Designing a minibinder against a B3/B4 tRNA-binding domain-containing protein

The target was a B3/B4 tRNA-binding domain-containing protein from Bacillaceae, or possibly a single domain of it. The binder was an 80-residue minibinder.

Target sequence: MIHIKADEQLFAQAGDVKFGIIHYEGMEAGNIPSMLVGRLQLYIEQLHTELQMKEWADYPGITAWRKIFKKTGADPSKYRPSAEALYRRIKKEPSAPTGNSSIALNNFFSLQYKIPLGIYDVKAIKGDVHIKIGSETDRYEGLNGRTNTLNRIIGTFDEEGVFGSPYVDSVRTSIQDDTKDALQVVYFHHDHSIEQAGKMLEAISKMFIQVHGGDSSIYLVSHENQKIDI

Starting binder sequence: MKVVEILYSLYPDKIKKVLKLFRKGYEKVKDVEDKEEREFQFLFYVSDRFEDIFEEEELDEVYDIFFEGQKEVLEELENE

Backbone model:
């Protein structure tokens, strides 16, 4: 039993954000299926072409998360939300997805829905989870190869500290080839109603389970429902 | 003014391009009625284009300086 909660102060500063939580159990990760690789590559190539002709302001999801970072006190030009970072990489170079299927799908959903998503090995999470705004002492090793500080940035915290964020996820809770149980966090913004968030979570979980097997449970953390048990 | 003075002191060879960029950013946002939205759009129009002016090693410092003082820059441009 993992208790997950968000602090009231988070909603006071960040506004109408919501955190979709999907708990996957009994999954089997592997190499990305070849049919999925082809589909993802076509999507990425189309997106690459589109990005040569548009401005970042033309993407409401990117604009929304930039605003959230600014509201909590972080400079989103320096600390880019993860979905925007993916988009910027694709604008620079359209790359075929490789490696772990759960990571590849998580990134695909982030591109498709234009919002940050994180996925974490449940076995590596220590105790209860708090979603809150970090401080200058919240340091962690990130998947970007750096020691990061989550000062004034939303993150997911367990008893050992930061493990995830709409900025950069940690090495500590990263998915492994033998991961069987995963926690996925979907970072919704003000344009997503509770109903829309629910439909998106159902679509995400269904596709994920079709590729990996196992079971999923869906939850939503919001200003109106700040605590869940998974 | 403080942002311009700091950037001139640190990057005198780039200040003309920076001032032109500030002017372009103002022209882009001047008709946005909501003050907070105008400040937001100004911040990102300018910040997204610093990559065209500054070297990669300079960007973190430039982002910090502009993020701290961009409201002052916008106010000064509005008072012309």
């Amino acid at each position: 039993m993992i208790h997950i909660k968000a602090d009231e102060q988070l909603f006071a500063q960040a506004g109408d954000v919501k955190f979709g939580i999907i708990h996957y159990e009994g999954m089997e990760a592997g190499n990305i299926p070849s049919m999925l690789v082809g589909r993802l590559q076509l999507y990425i190539e189309q997106l690459h072409t589109e990005l040569q002709m548009k401005e970042w302001a033309d993407y409401p999801g990117i604009t929304a998360w930039r605003k959230i970072f600014k509201k909590t006190g972080a400079d989103p030009s320096k600390y880019r939300p993860s979905a925007e970072a993916l988009y910027r990489r694709i604008k620079k170079e359209p790359s075929a997805p490789t490696g772990n299927s759960s990571i590849a799908l998580n990134n695909f959903f982030s591109l498709q829905y234009k919002i940050p998503l994180g996925i974490y090995d449940v076995k590596a999470i220590k105790g209860d989870v708090h979603i809150k705004i970090g401080s200058e002492t919240d340091r962690y090793e990130g998947l970007n190869g750096r020691t990061n500080t989550l000062n004034r940035i939303i993150g997911t915290f367990d008893e050992e500290g930061v493990f995830g964020s709409p900025y950069v996820d940690s090495v500590r809770t990263s998915i492994q080839d033998d991961t069987k149980d995963a926690l996925q966090v979907v970072y919704f913004h003000h344009d997503h109603s509770i109903e829309q968030a629910g439909k998106m979570l159902e679509a995400i979980s269904k596709m994920f389970i079709q590729v990996h097997g196992g079971d999923s449970s869906i939850y939503l953390v919001s200003h109106e429902n700040q605590k869940i048990d998974i | 003014m403080k942002v311009v003075e700091i950037l001139y002191s640190l990057y005198p060879d780039k200040i003309k391009k920076v001032l032109k960029l500030f002017r372009k950013g103002y022209e882009k946002v001047k008709d946005v009625e909501d003050k907070e939205e105008r400040e937001f759009q100004f911040l990102f129009y300018v910040s997204d284009r610093f990559e065209d002016i500054f070297e990669e090693e300079e960007l973190d410092e430039v982002y910090d300086i502009f993020f701290e003082g961009q409201k002052e820059v916008l106010e000064e441009l509005e008072n012309e």

The site on the target combined helical residues (Trp56, Thr63, Arg66, Lys67, Lys70 and Arg88) with loop residues (Glu55, Gly73 through Lys78, and Arg80). It was rich in lysine and arginine, whose charged tips can form salt bridges and whose hydrocarbon stems offer packing surface. The binder faced it with helices 3 and 4.

All structures and binding effects here were computed and would need confirming by experiment. Each variant was compared with its parent, the best design up to that point.

1. The binding prediction for F67M was a loss. In the parent, Phe67 on binder helix 4 rested against Ala74 and Asp75 of the target loop. With methionine there, the complex could not be modelled reliably, so no new contacts could be assigned. Methionine is hydrophobic but flexible, and probably replaced the flat ring poorly. The parent was kept.

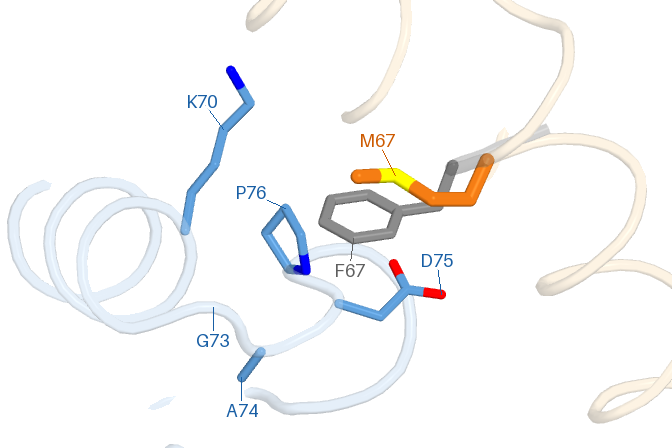
Binder substitution F67M, with the old side chain gray, the new one orange, and target Lys70 and Gly73 through Pro76 blue. Only one of the repeated predictions is pictured each time, with dashes for its possible hydrogen bonds; the text goes by what most predictions agree on, which may be fewer bonds.

2. The predicted interface of the F44Y variant was worse than that of the parent. Phe44, on binder helix 3, had lain against target Arg66 and Pro76. Tyrosine kept Arg66 but exchanged Pro76 for Trp56 and Thr63. Although binder Phe67 picked up Pro76, two salt bridges disappeared, from binder Asp48 to target Arg66 and from binder Glu51 to target Arg88. Accommodating the hydroxyl may have moved the ring and disturbed these charge pairs. Phe44 was retained.

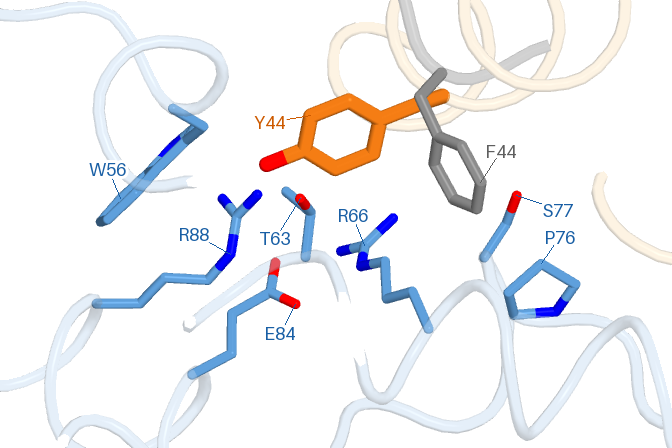
F44Y among target residues including Trp56, Thr63, Arg66, Pro76 and Arg88.

3. The binder was changed by F67Y, with essentially no net effect on predicted binding. Tyrosine stayed against target Asp75 and replaced the packing on Ala74 with a hydrogen bond to its backbone, while binder Phe44 gained contact with target Ser77. Set beside the methionine result, this suggested that the ring mattered more than the hydroxyl. A new hydrogen bond often does little more than repay the cost of displacing water. The substitution was not adopted.

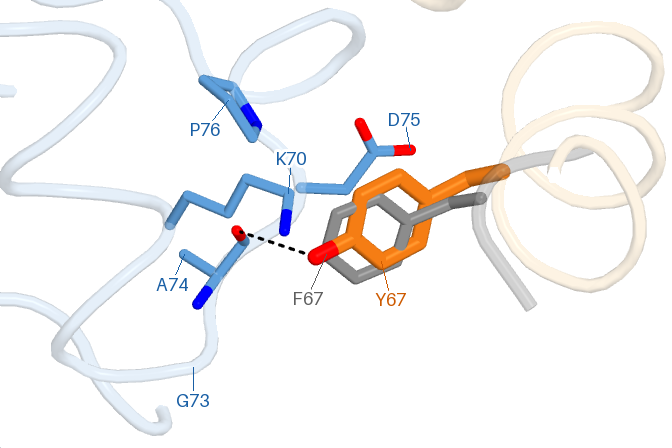
F67Y beside target Lys70 and the loop from Gly73 to Pro76.

4. All told, the variant combining E39Y and F67I was predicted to bind far more weakly. Glu39, on binder helix 3, had lacked a consistent partner, whereas Phe67 had covered target Ala74 and Asp75. No dependable bound arrangement emerged for the variant. Replacing the ring with a shorter, branched isoleucine was a plausible cause, but a contribution from Tyr39 could not be excluded. Both substitutions were dropped.

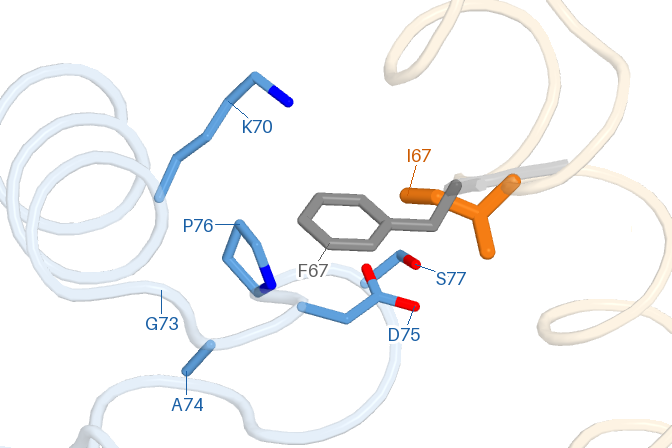
F67I with target Lys70 and Gly73 through Ser77.

5. With S47N and R49N, both on helix 3, the modelled interaction suffered. Binder Asn47 preserved the hydrogen bond that serine had made to target Ser77 and also packed against that residue. Binder Arg49 had formed a salt bridge with target Glu55, but the shorter, neutral Asn49 found no lasting contact. The missing charge pair was the most visible explanation, although neither substitution was tested alone. The parent stood.

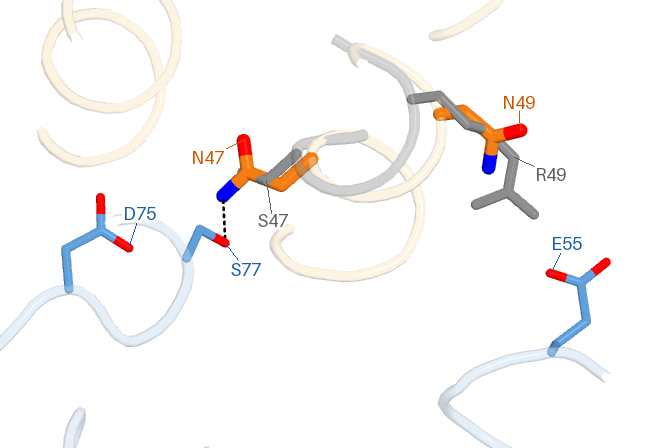
S47N and R49N with target Glu55, Asp75 and Ser77.

6. For D64F, the computed result was a loss of binding. Asp64, on binder helix 4, had sat near the like charge of target Asp75, but had also packed and formed a salt bridge with target Lys78. Phenylalanine gave up Lys78 and only grazed Asp75, while binder Phe44 traded target Pro76 for Trp56. The lysine pairing was apparently worth more than any relief from repulsion, and Asp64 stayed.

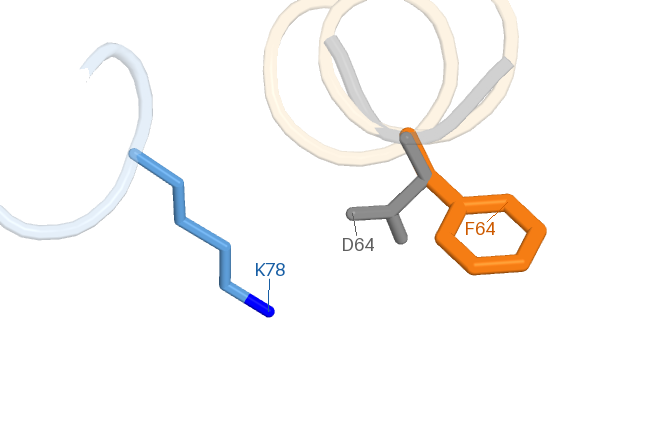
D64F next to target Lys78.

7. The F40W interface was predicted to be poorer than the parent's. Phe40, on binder helix 3, had nestled against target Thr63, Arg66 and Lys67. Tryptophan kept the latter two but left Thr63 and reached Lys70, which lost its contact with binder Leu43. Binder Phe44 gained target Ser77. The larger ring seemed to compete with a neighbour for surface already covered, and it was not carried forward.

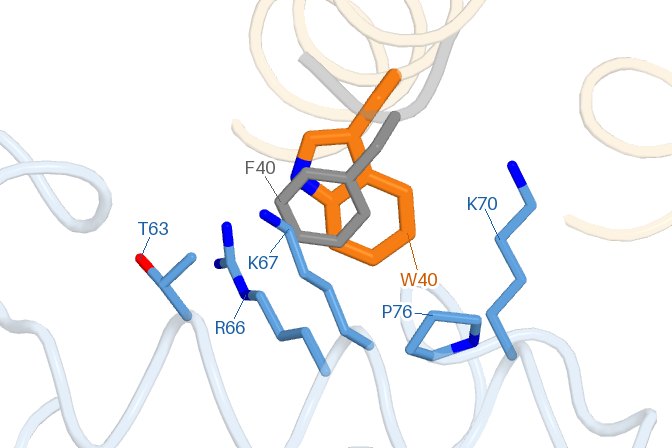
F40W with target Thr63, Arg66, Lys67, Lys70 and Pro76.

8. The binder was changed by S47T, and predicted binding was enhanced. Where binder Ser47 had hydrogen-bonded to target Ser77, threonine packed against it. Binder Phe40 moved from target Thr63 and Arg66 to target Lys70 and Lys71, and binder Phe44 gained target Lys67. Threonine keeps a hydroxyl and adds a methyl group, which may have tightened the fit, although the rearranged rings could also have contributed. This variant became the parent.

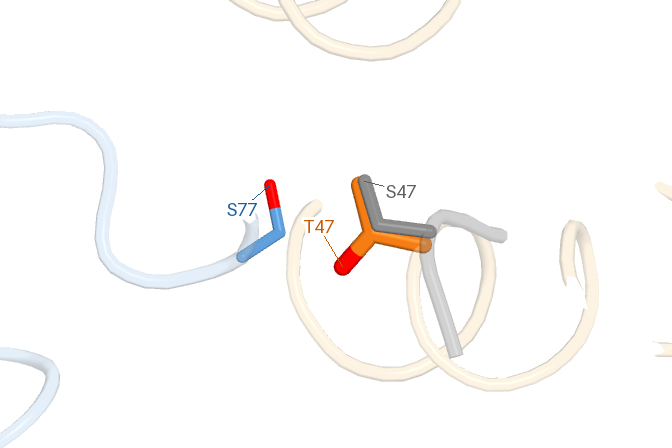
S47T opposite target Ser77.

9. Overall, the variant carrying F67W and Q70W was expected to bind more strongly. In this parent, binder Phe67 touched target Lys70, Ala74 and Asp75, and Trp67 extended that coverage to Pro76. One turn along helix 4, binder Gln70 had only brushed target Lys70, whereas Trp70 packed against it. Binder Phe40 returned from target Lys70 and Lys71 to Thr63 and Arg66, and Phe44 released target Lys67. Broad indole rings plausibly suited the loop and the lysine stem, but their contributions could not be separated. Both joined Thr47 in the new parent.

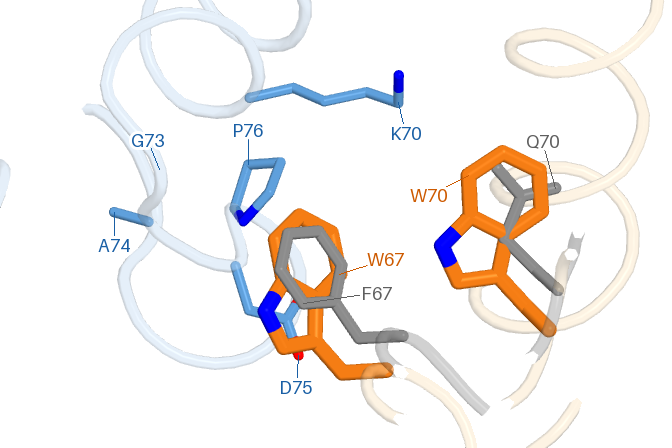
F67W and Q70W with target Lys70 and Gly73 through Pro76.

10. The predicted interaction between the target and the variant with D48E and Y63E suffered. Asp48, on binder helix 3, had touched target Trp56 and bridged both Arg66 and Arg88, despite lying near Glu84. The longer glutamate kept only the Arg88 bridge. On helix 4, binder Glu63 retained tyrosine's packing against target Ser77 and Lys78 and added a salt bridge to Lys78, but lost the hydrogen bond to Arg80. Among other shifts, binder Phe44 left target Pro76, and Thr47 lost a hydrogen bond to Ser77 that was present in this parent. Extra negative charge apparently could not offset the altered geometry, though the cost could not be assigned to either substitution alone. Neither was kept.

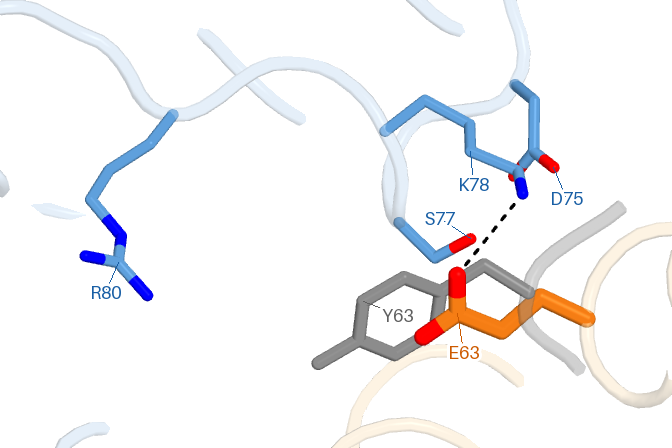
Y63E with target Asp75, Ser77, Lys78 and Arg80.

11. The binding prediction for K71E was a gain. Neither lysine nor glutamate at this position on binder helix 4 made a persistent target contact, and the only change elsewhere was that binder Thr47 stopped packing against target Ser77. The contacts therefore did not explain the result. One possibility was that reversing the charge improved long-range attraction to the basic site. Glu71 was carried into the parent.

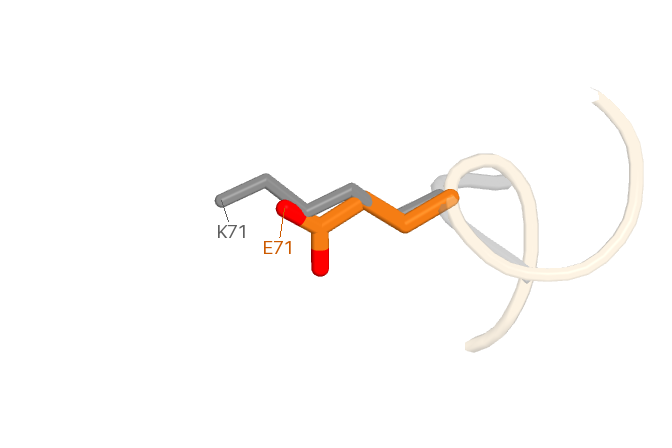
K71E, with no target residue near enough to be drawn.

12. With W70R, the computed interface was worse than that of the parent. Binder Trp70 had lain against target Lys70, and arginine replaced that packing with a positive charge close to the lysine's own. Binder Glu39 formed a salt bridge to that lysine and Phe40 also reached it, but Phe44 lost target Pro76 and Thr47 lost its hydrogen bond to Ser77. Repulsion and lost packing probably outweighed the new contacts. Trp70 was retained.

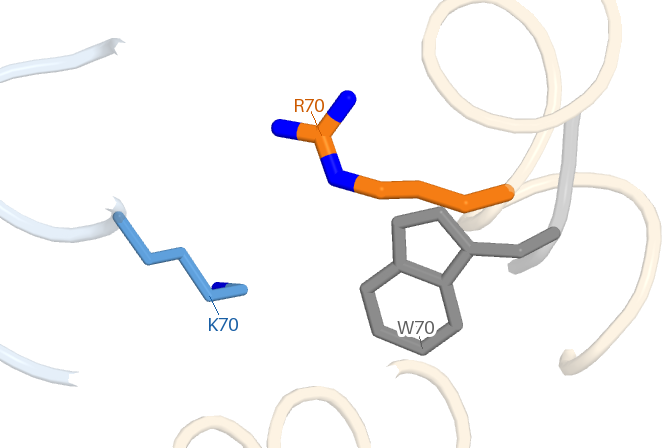
W70R alongside target Lys70.

13. The binder was changed by F66I, and no appreciable change in modelled binding followed. Neither phenylalanine nor isoleucine at this helix 4 position engaged the target consistently. Exchanging one hydrophobic side chain for another outside the contact surface was presumably easy to tolerate. The parent remained as it was.

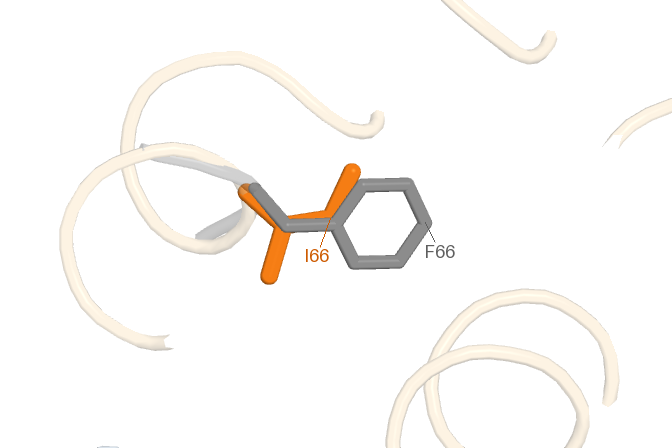
F66I, with no target residue within drawing distance.

14. On balance, the E37Y variant was predicted to bind more weakly. Glu37, on binder helix 3, had formed a salt bridge with target Lys67. Tyrosine instead lay against target Ala57 and Asp58, hydrogen-bonding to the latter, and the binder shifted position. Binder Lys28 and Glu36 found salt bridges to target Glu55 and Lys67, respectively. However, binder Leu43 lost target Lys70, Phe44 exchanged Pro76 for Trp56, and Asp48 lost its bridge to Arg66. The new placement seemed to cost more at the centre of the interface than it recovered elsewhere. Glu37 stayed.

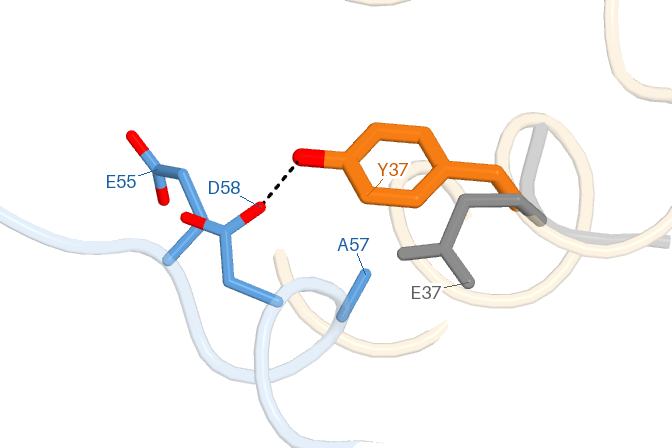
E37Y near target Glu55, Ala57 and Asp58, with the old binder superimposed on the new pose.

15. With F44D, the predicted interaction suffered severely. The ring that had packed against target Arg66 and Pro76 was gone, and the binder could no longer be placed with confidence. Although aspartate can pair with arginine, it offers little nonpolar surface and is costly to bury. Together with F44Y, this suggested that the position needed a wholly nonpolar ring. The substitution was rejected.

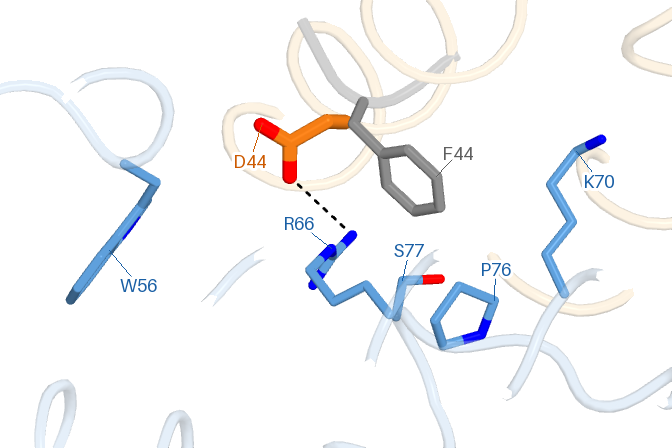
F44D with target Trp56, Arg66, Lys70, Pro76 and Ser77.

The best design was variant 11, which carried S47T, F67W, Q70W and K71E. It was predicted to bind far better than the starting design, and its interface was modelled with confidence.

Final binder sequence: MKVVEILYSLYPDKIKKVLKLFRKGYEKVKDVEDKEEREFQFLFYVTDRFEDIFEEEELDEVYDIFWEGWEEVLEELENE

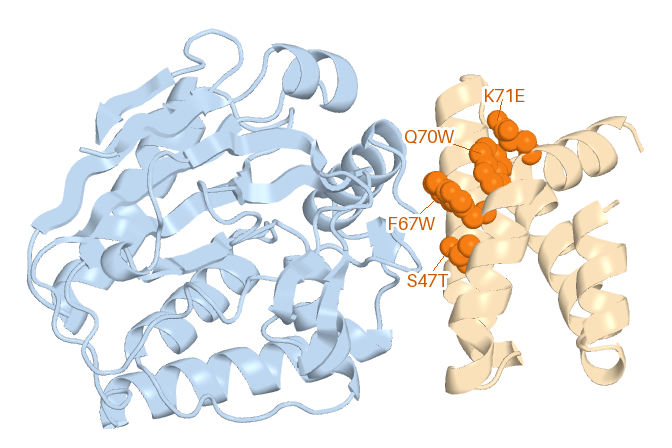
The final complex, with the target pale blue, the binder pale orange, and side chains that differ from the start as orange spheres.

For this target, the predictions favored aromatic packing supported by well-placed charges. On binder helix 3, that meant Phe40 against target Thr63, Arg66 and Lys67, Leu43 against Lys70, Phe44 against Arg66 and Pro76, and Thr47 hydrogen-bonded to Ser77. On helix 4, it meant Tyr63 against target Ser77, Lys78 and Arg80, and an aromatic ring at position 67 over the loop, with the best result from Trp67 paired with Trp70 against target Lys70.

The favored salt bridges ran from binder Glu37 to target Lys67, Asp48 to Arg66 and Arg88, Glu51 to Arg80 and Arg88, Asp64 to Lys78, and Arg49 to Glu55. Glutamate was also preferred to lysine at binder position 71, without direct contact. The predictions disfavored a larger ring at 40, polar groups at 44, nonaromatic side chains at 67, a positive charge at 70, and rings in place of the acids at 37 and 64.